# Design review: a minibinder against a DUF1987 domain-containing protein

The target was a DUF1987 domain-containing protein from a Bacteroidota bacterium, possibly a single domain of it. Its site lay on two helical stretches that mixed nonpolar, polar and charged side chains.

Target sequence: MNPLSIKGTEDMPEVIMDKENGIFKVSGNSFSDDPISTFKPIFDWVDEYIKAPNSETVLEIKMNYMNTASSKQITELLMRFKKAEAASNVLVKWHYDKMDDDMKFDGETLKAVVQMNFDLLEY

The starting binder, a helical design of 87 residues: SEEEEEERRKRERRVEFVRYRLKLFGPGPDIVYSLFLVVVNFLIKKSKDEEKKRILIELKAKFLEAYREGSNEIYALFDELLELALQ

Modelled complex:
């Protein structure tokens, strides 16, 4: 399965999805007025991955900024990775800046609902 | 002012997002419990208004009692919390 690599910009996240090396990372900024188009290639990749996932899957989320629409897309991304739990040990690592109360709140509320192994990691 | 409007928009976004996730994952009592605790503790920590903080602490106590009793009152208390989050 070919890796997905998207270079981040001020408005779009950096994305690395690499089954062979076990890297699943979304980071940077997501401030797009069309986040559905931004996230579609990521969702398409993950929908293929979950058909035959690695035995362990660690998803790392490290966002500097997300608008509301992007936060909804991150929620959808986690729900797709949750489907891998049938055949994979899935862990979400949510990184938040010590000074970013809203990113911490987003992570805490998401952890409360997704019912996944979920680590909140301050940096 | 622009600062007051930005703070209002932040509060509205937080409530919108909590309601979105509640709709998406379903309002089972355990999900409502977990979300309530995250939201109420966040608001208690952020509040600089002692009267609002006292109200939040009382609301938390009522919620915990209702949850322990298996009472459907948890849903009304959750709605009350979200109204306070908008203030």
């Amino acid at each position: 399965m070919n890796p997905l690599s998207i270079k981040g910009t001020e408005d779009m996240p950096e994305v690395i999805m690499d089954k062979e090396n076990g890297i699943f990372k979304v980071s940077g900024n997501s401030f797009s007025d069309d986040p559905i188009s931004t996230f579609k290639p990521i969702f398409d990749w993950v929908d293929e991955y979950i058909k035959a996932p690695n035995s362990e899957t660690v998803l790392e989320i490290k966002m500097n900024y997300m608008n509301t629409a992007s936060s909804k897309q991150i929620t959808e991304l986690l729900m797709r990775f949750k489907k891998a739990e049938a055949a994979s040990n899935v862990l979400v690592k949510w990184h938040y800046d010590k000074m970013d109360d809203d990113m911490k709140f987003d992570g805490e509320t998401l952890k409360a609902v997704v019912q996944m192994n979920f680590d909140l990691l301050e940096y | 002012s622009e600062e007051e409007e930005e703070e209002r928009r932040k509060r509205e976004r937080r409530v919108e997002f909590v309601r979105y996730r509640l709709k998406l994952f379903g309002p089972g009592p355990d999900i409502v419990y977990s979300l309530f605790l995250v939201v109420v503790n966040f608001l208690i920590k952020k509040s600089k208004d002692e009267e609002k903080k006292r109200i939040l602490i009382e609301l938390k106590a009522k919620f915990l009692e209702a949850y322990r009793e298996g009472s459907n009152e948890i849903y009304a208390l959750f709605d009350e919390l979200l109204e306070l989050a908008l203030q």

All structures and outcomes came from computation, not experiment.

Binder helix 1 reached both target stretches, T68 to M79 and D101 to V114, while helix 2 lay along the latter. Every residue named here from 68 upward belongs to the target, and every lower number to the binder. Each mutant was built on the best design so far, the parent, and its mutations were kept only if it did better.

## Contacts along helices 1 and 2

R14E+R21K, if adopted, was predicted to hold the target far more weakly. E14 still lay against target F105, but faced D102 with a like charge where R14 had formed a salt bridge. K21 kept a hydrogen bond to T109 but lacked arginine's bonds to T75 and the D106 backbone. Charge repulsion was a plausible cause, though neither mutation was tested alone.

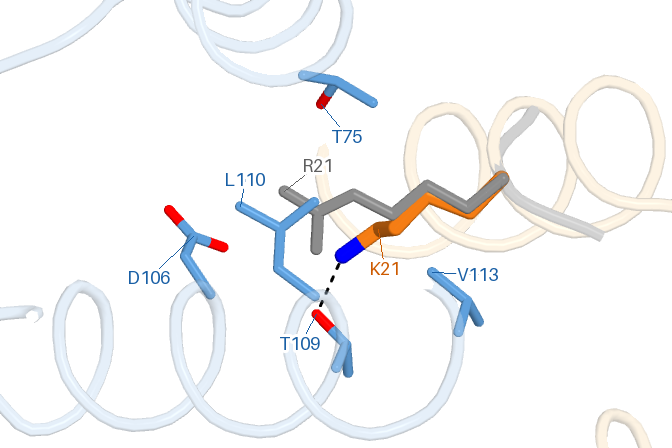
R21K is shown with target T75, D106, T109, L110 and V113, the old side chain in gray, the new in orange and the target's residues in blue. Throughout, dashed lines are the polar contacts of just the one model drawn; a bond that most other predictions lack is treated as absent in the text.

When E16P+F42V was introduced, predicted binding fell sharply. In the parent, E16 paired with target K72 and F42 rested on F105; the mutant could not be placed reliably. Proline may have disrupted helix 1, and valine may have been too short to replace the ring on helix 2.

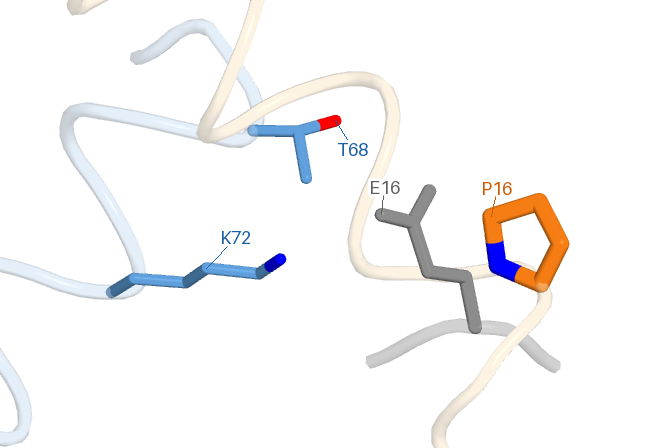
E16P is laid onto the parent's pose beside target T68 and K72.

With L35F+K46R in helix 2, the binder was expected to fall far short of the parent. F35 still touched target T109 and V113, and R46 preserved the salt bridge to D101. Binder F25 lost contact with T75, perhaps displaced by the added bulk, but the contacts explained little of so large a drop.

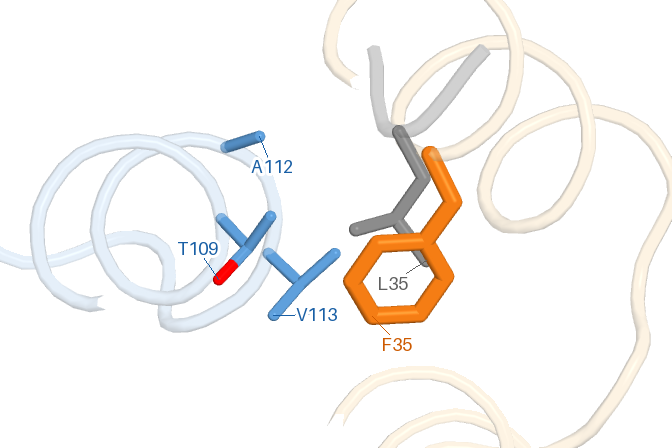
L35F is shown with target T109, A112 and V113.

Adopting E16D+V39A gave a weaker modelled hold on the target. The shorter aspartate on helix 1 no longer paired with target K72, while A39 on helix 2 still met F105 with less nonpolar surface to offer. Either shortening could have contributed.

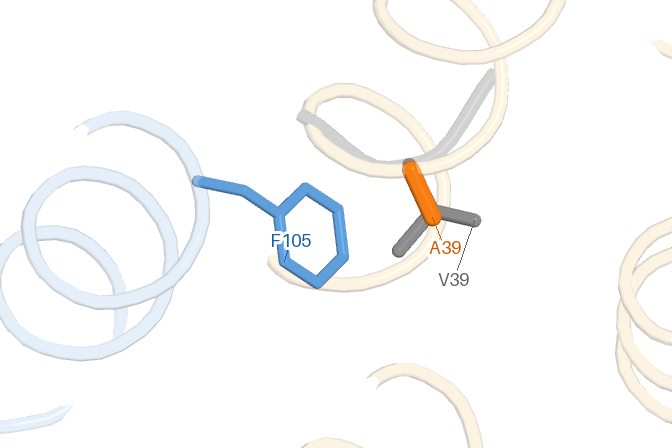
V39A is shown beside target F105.

When R14L+V38F entered the parent, computed binding was greatly weakened. L14 kept target F105 but gave up the D102 salt bridge, and the bulkier F38 lay on T109 and A112 instead of E108 and T109. The binder shifted: K10 reached D101 and F105, while V18 left F105 and R21 lost its hydrogen bonds to T109 and the D106 backbone. The new contacts apparently did not repay the losses.

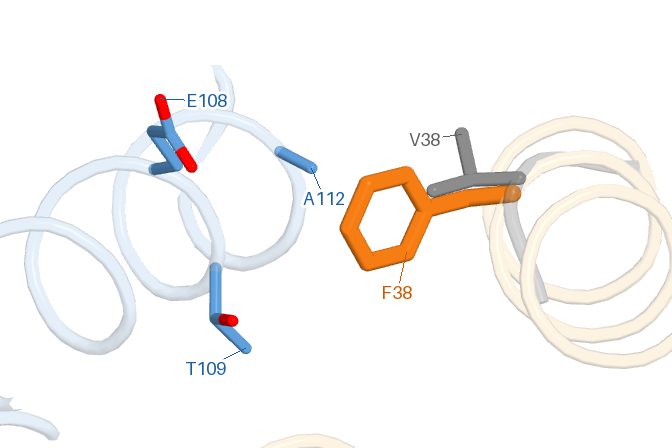
V38F is shown with target E108, T109 and A112, the old binder laid onto the new pose.

With R14S+I31M in place, the binder was predicted to underperform the parent badly. Serine removed the charge that had paired with target D102, and flexible methionine replaced a branched helix 2 side chain resting on V113. No dependable bound structure emerged to show which mattered.

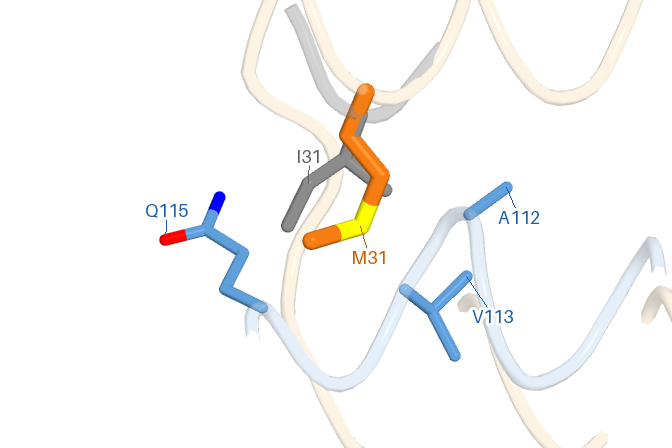
I31M is shown with target A112, V113 and Q115.

## Helix 1 and its target neighbours

L24Y+F25T was expected to loosen the hold on the target considerably. Y24 stayed on target M79 and added a hydrogen bond to E76, and E16 picked up T68. However, F25 had spanned T75, M79, V113 and V114, whereas threonine reached only V113. Losing a ring that bridged both target helices probably outweighed the gains.

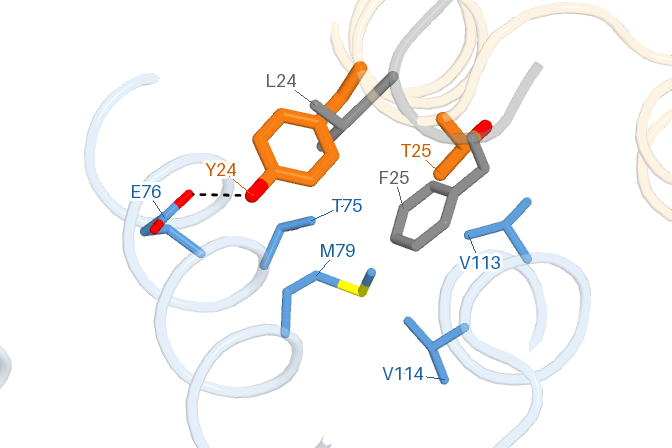
L24Y+F25T is shown with target T75, E76, M79, V113 and V114.

When E16V+F17Q was introduced, predicted binding was essentially unchanged, so the parent stayed. V16 gave up the salt bridge to target K72. Q17 remained against D106 and formed a hydrogen bond to S71, where phenylalanine had only packed. Either the salt bridge mattered little, or an amide suited to these polar neighbours made up for it.

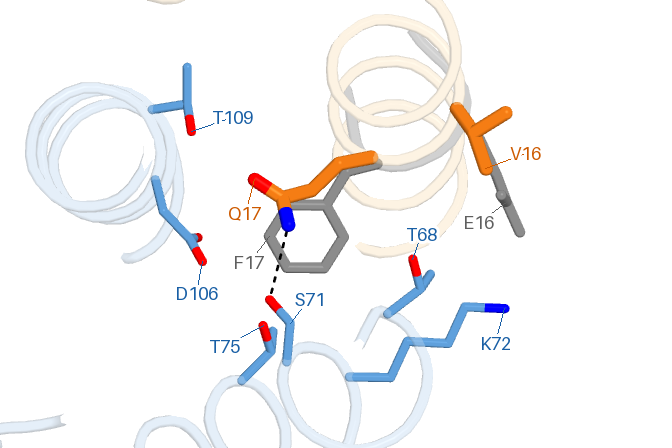
E16V+F17Q is shown with target T68, S71, K72 and D106.

With K10N+V18M, the binder trailed the parent widely in modelled binding. K10 had only grazed target D102, and N10 made no lasting contact. The longer M18 reached T109 as well as F105, while neighbouring F17 lost D106, which suggested crowding between helix 1 and the target.

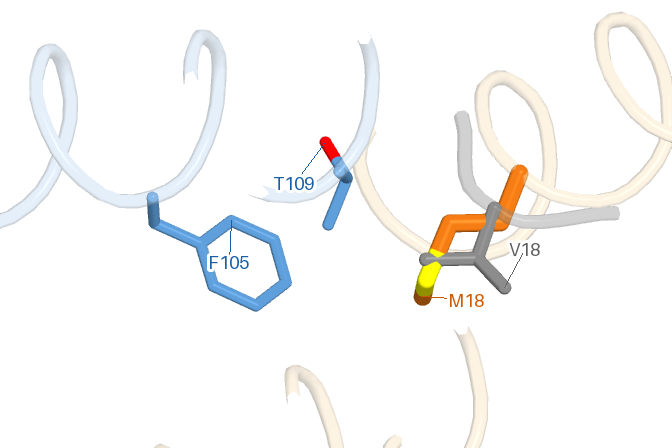
V18M is shown with target F105 and T109.

## Charged positions on helices 2 and 3

K45E+E65R was predicted to hold the target about as tightly as the parent, and was not kept. K45 on helix 2 had sat near the like charge of target K104, but glutamate formed no stable pair in its place. Position 65 on helix 3 had no lasting target contact with either side chain.

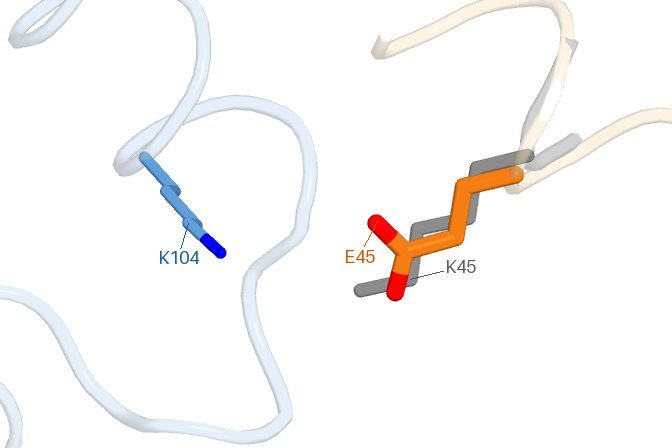
K45E is shown beside target K104.

## Around target V113 and F105

When F25N+F42L was introduced, computed binding dropped steeply. The parent's rings had covered the target's M79 and V113 patch and F105, respectively, and the mutant had no reliable pose. Small, polar asparagine seemed ill suited to that patch, though the leucine may have shared the blame.

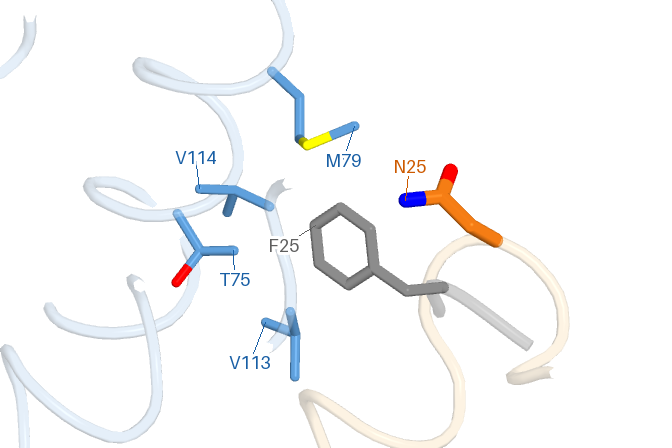
F25N is shown with target T75, M79, V113 and V114.

With E16D+F25R in place, predicted binding lay far below the parent's. D16 lost target K72 and only brushed T68. R25 formed hydrogen bonds to Q115 and the V113 backbone but left T75, M79 and V114, and binder L24 also came off M79. Polar bonds appeared to be a poor exchange for broad nonpolar packing.

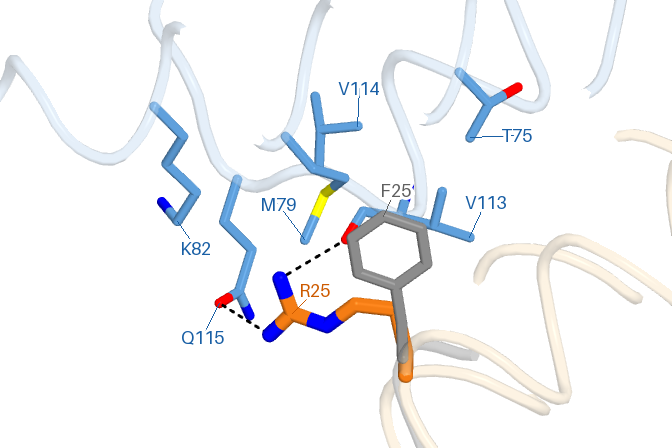
F25R is shown with target T75, M79, V113, V114 and Q115.

Adopting R13Q+L35E meant a much weaker expected grip. Q13 gained a hydrogen bond to target T68, which arginine had hardly reached. E35 lay on T109 and V113 as leucine had, so the likely cost was burying a carboxylate without a charged partner, although the loss of R13 could not be excluded.

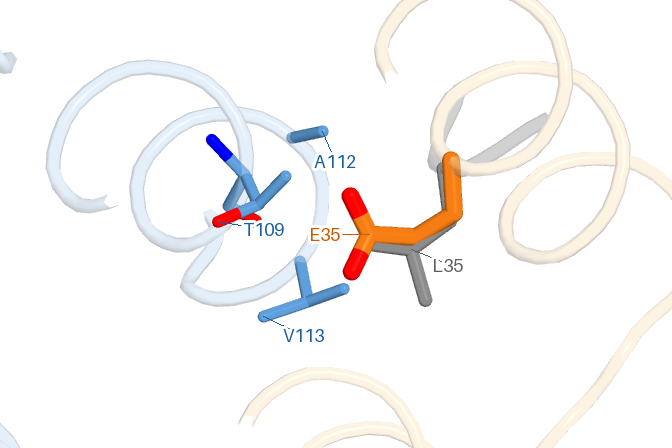
L35E is shown with target T109, A112 and V113.

## The periphery of the interface

When E6I+Y33K was introduced, predicted binding improved, and this mutant became the parent. Neither position 6 on helix 1 nor position 33 on helix 2 touched the target consistently, before or after. Together the mutations made the binder more positive, which might suit the site's acidic residues, but direct contacts did not explain the gain.

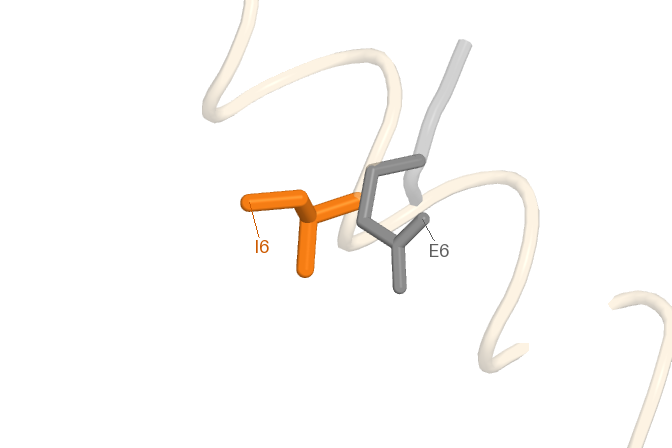
E6I is shown with no target residue near enough to draw.

## Along target D101 to V113

With L35P+K46D added, the binder was predicted to do far worse than its new parent. P35 touched target A112 and V113 but left T109, and D46 lost what had become a faint contact with D101. Elsewhere, R13 replaced R21 in a salt bridge to D106 and Y20 bonded to E76, while F25 lost T75 and I31 lost V113. Proline, which cannot donate a backbone hydrogen bond, may have distorted helix 2.

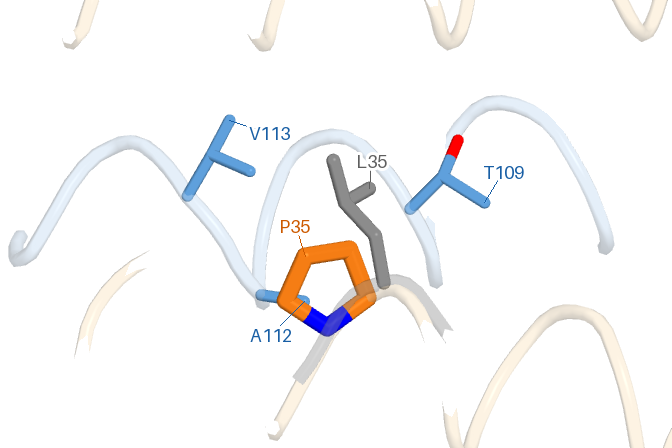
L35P is shown with target T109, A112 and V113.

L35A+V39R, if adopted, was computed to hold the target far less tightly. Alanine trimmed the side chain that had covered target T109 and V113, and arginine put a long, charged group where valine had met F105. Both plausibly spoiled nonpolar packing, but the bound arrangement was too uncertain to tell.

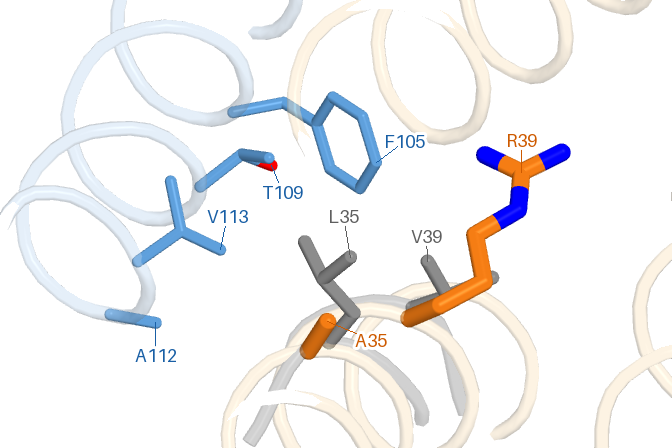
L35A+V39R is shown with target F105, T109, A112 and V113.

When R21Q+S34D was introduced, modelled binding improved, and both mutations were kept. Q21 retained the hydrogen bond to target T75 and touched V113, giving up arginine's contacts with D106, T109 and L110. D34 rested on A112 as serine had. Binder R13 took over the salt bridge to D106, F17 exchanged T68 for T109 and L110, and V38 left T109. The smaller glutamine may have let F17 settle between the target helices, though its effect was not separated from that of D34.

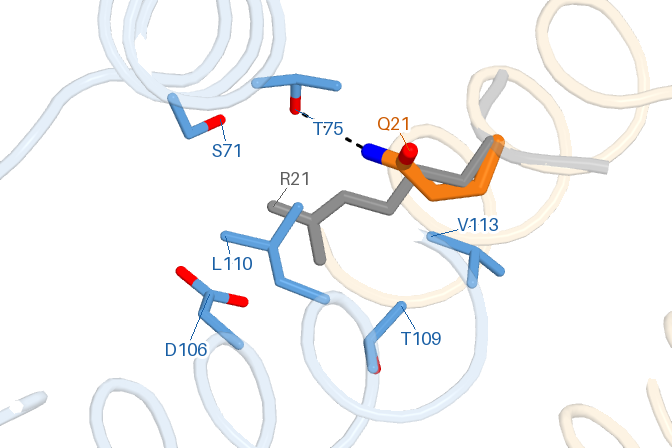
R21Q is shown with target S71, T75, D106, T109, L110 and V113.

## The whole interface

The best design was E6I+R21Q+Y33K+S34D. It had a confidently modelled interface and was predicted to bind far better than the start.

Final sequence: SEEEEIERRKRERRVEFVRYQLKLFGPGPDIVKDLFLVVVNFLIKKSKDEEKKRILIELKAKFLEAYREGSNEIYALFDELLELALQ

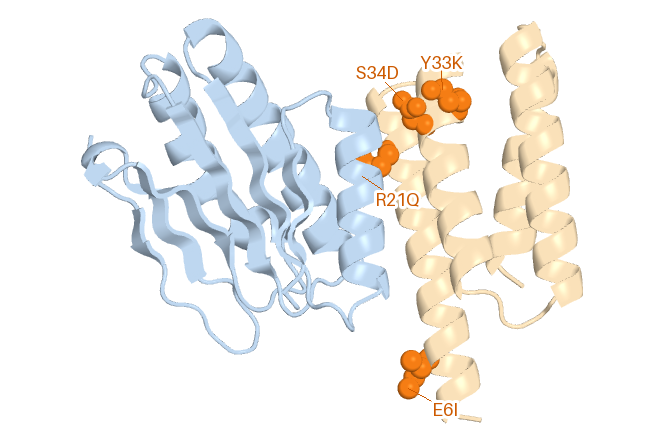
The final complex is shown with the target in pale blue, the binder in pale orange and the side chains of E6I+R21Q+Y33K+S34D as orange spheres.

Because mutations came in pairs, preferences at single positions remained inferences. The predictions favored a closely fitted nonpolar core: an aromatic F25 across target T75, M79, V113 and V114, an aliphatic L35 on T109 and V113, and compact V18, V38 and V39 with aromatic F42 around F105. Beside that core, they favored positive R14 and R13 facing target D102 and D106, and a neutral hydrogen bonder at 21 facing T75, with F17 packed alongside. I6, K33 and D34 belonged to favored pairs without a clear contact explanation, while E16V+F17Q and K45E+E65R were tolerated.

The predictions disfavored mutants carrying polar or charged residues at 25, any tested replacement of R14 or L35, larger side chains at 18, 38 or 39, smaller ones at 39 or 42, or proline in either contact helix. New hydrogen bonds at the edge of the site did not rescue designs that gave up core packing.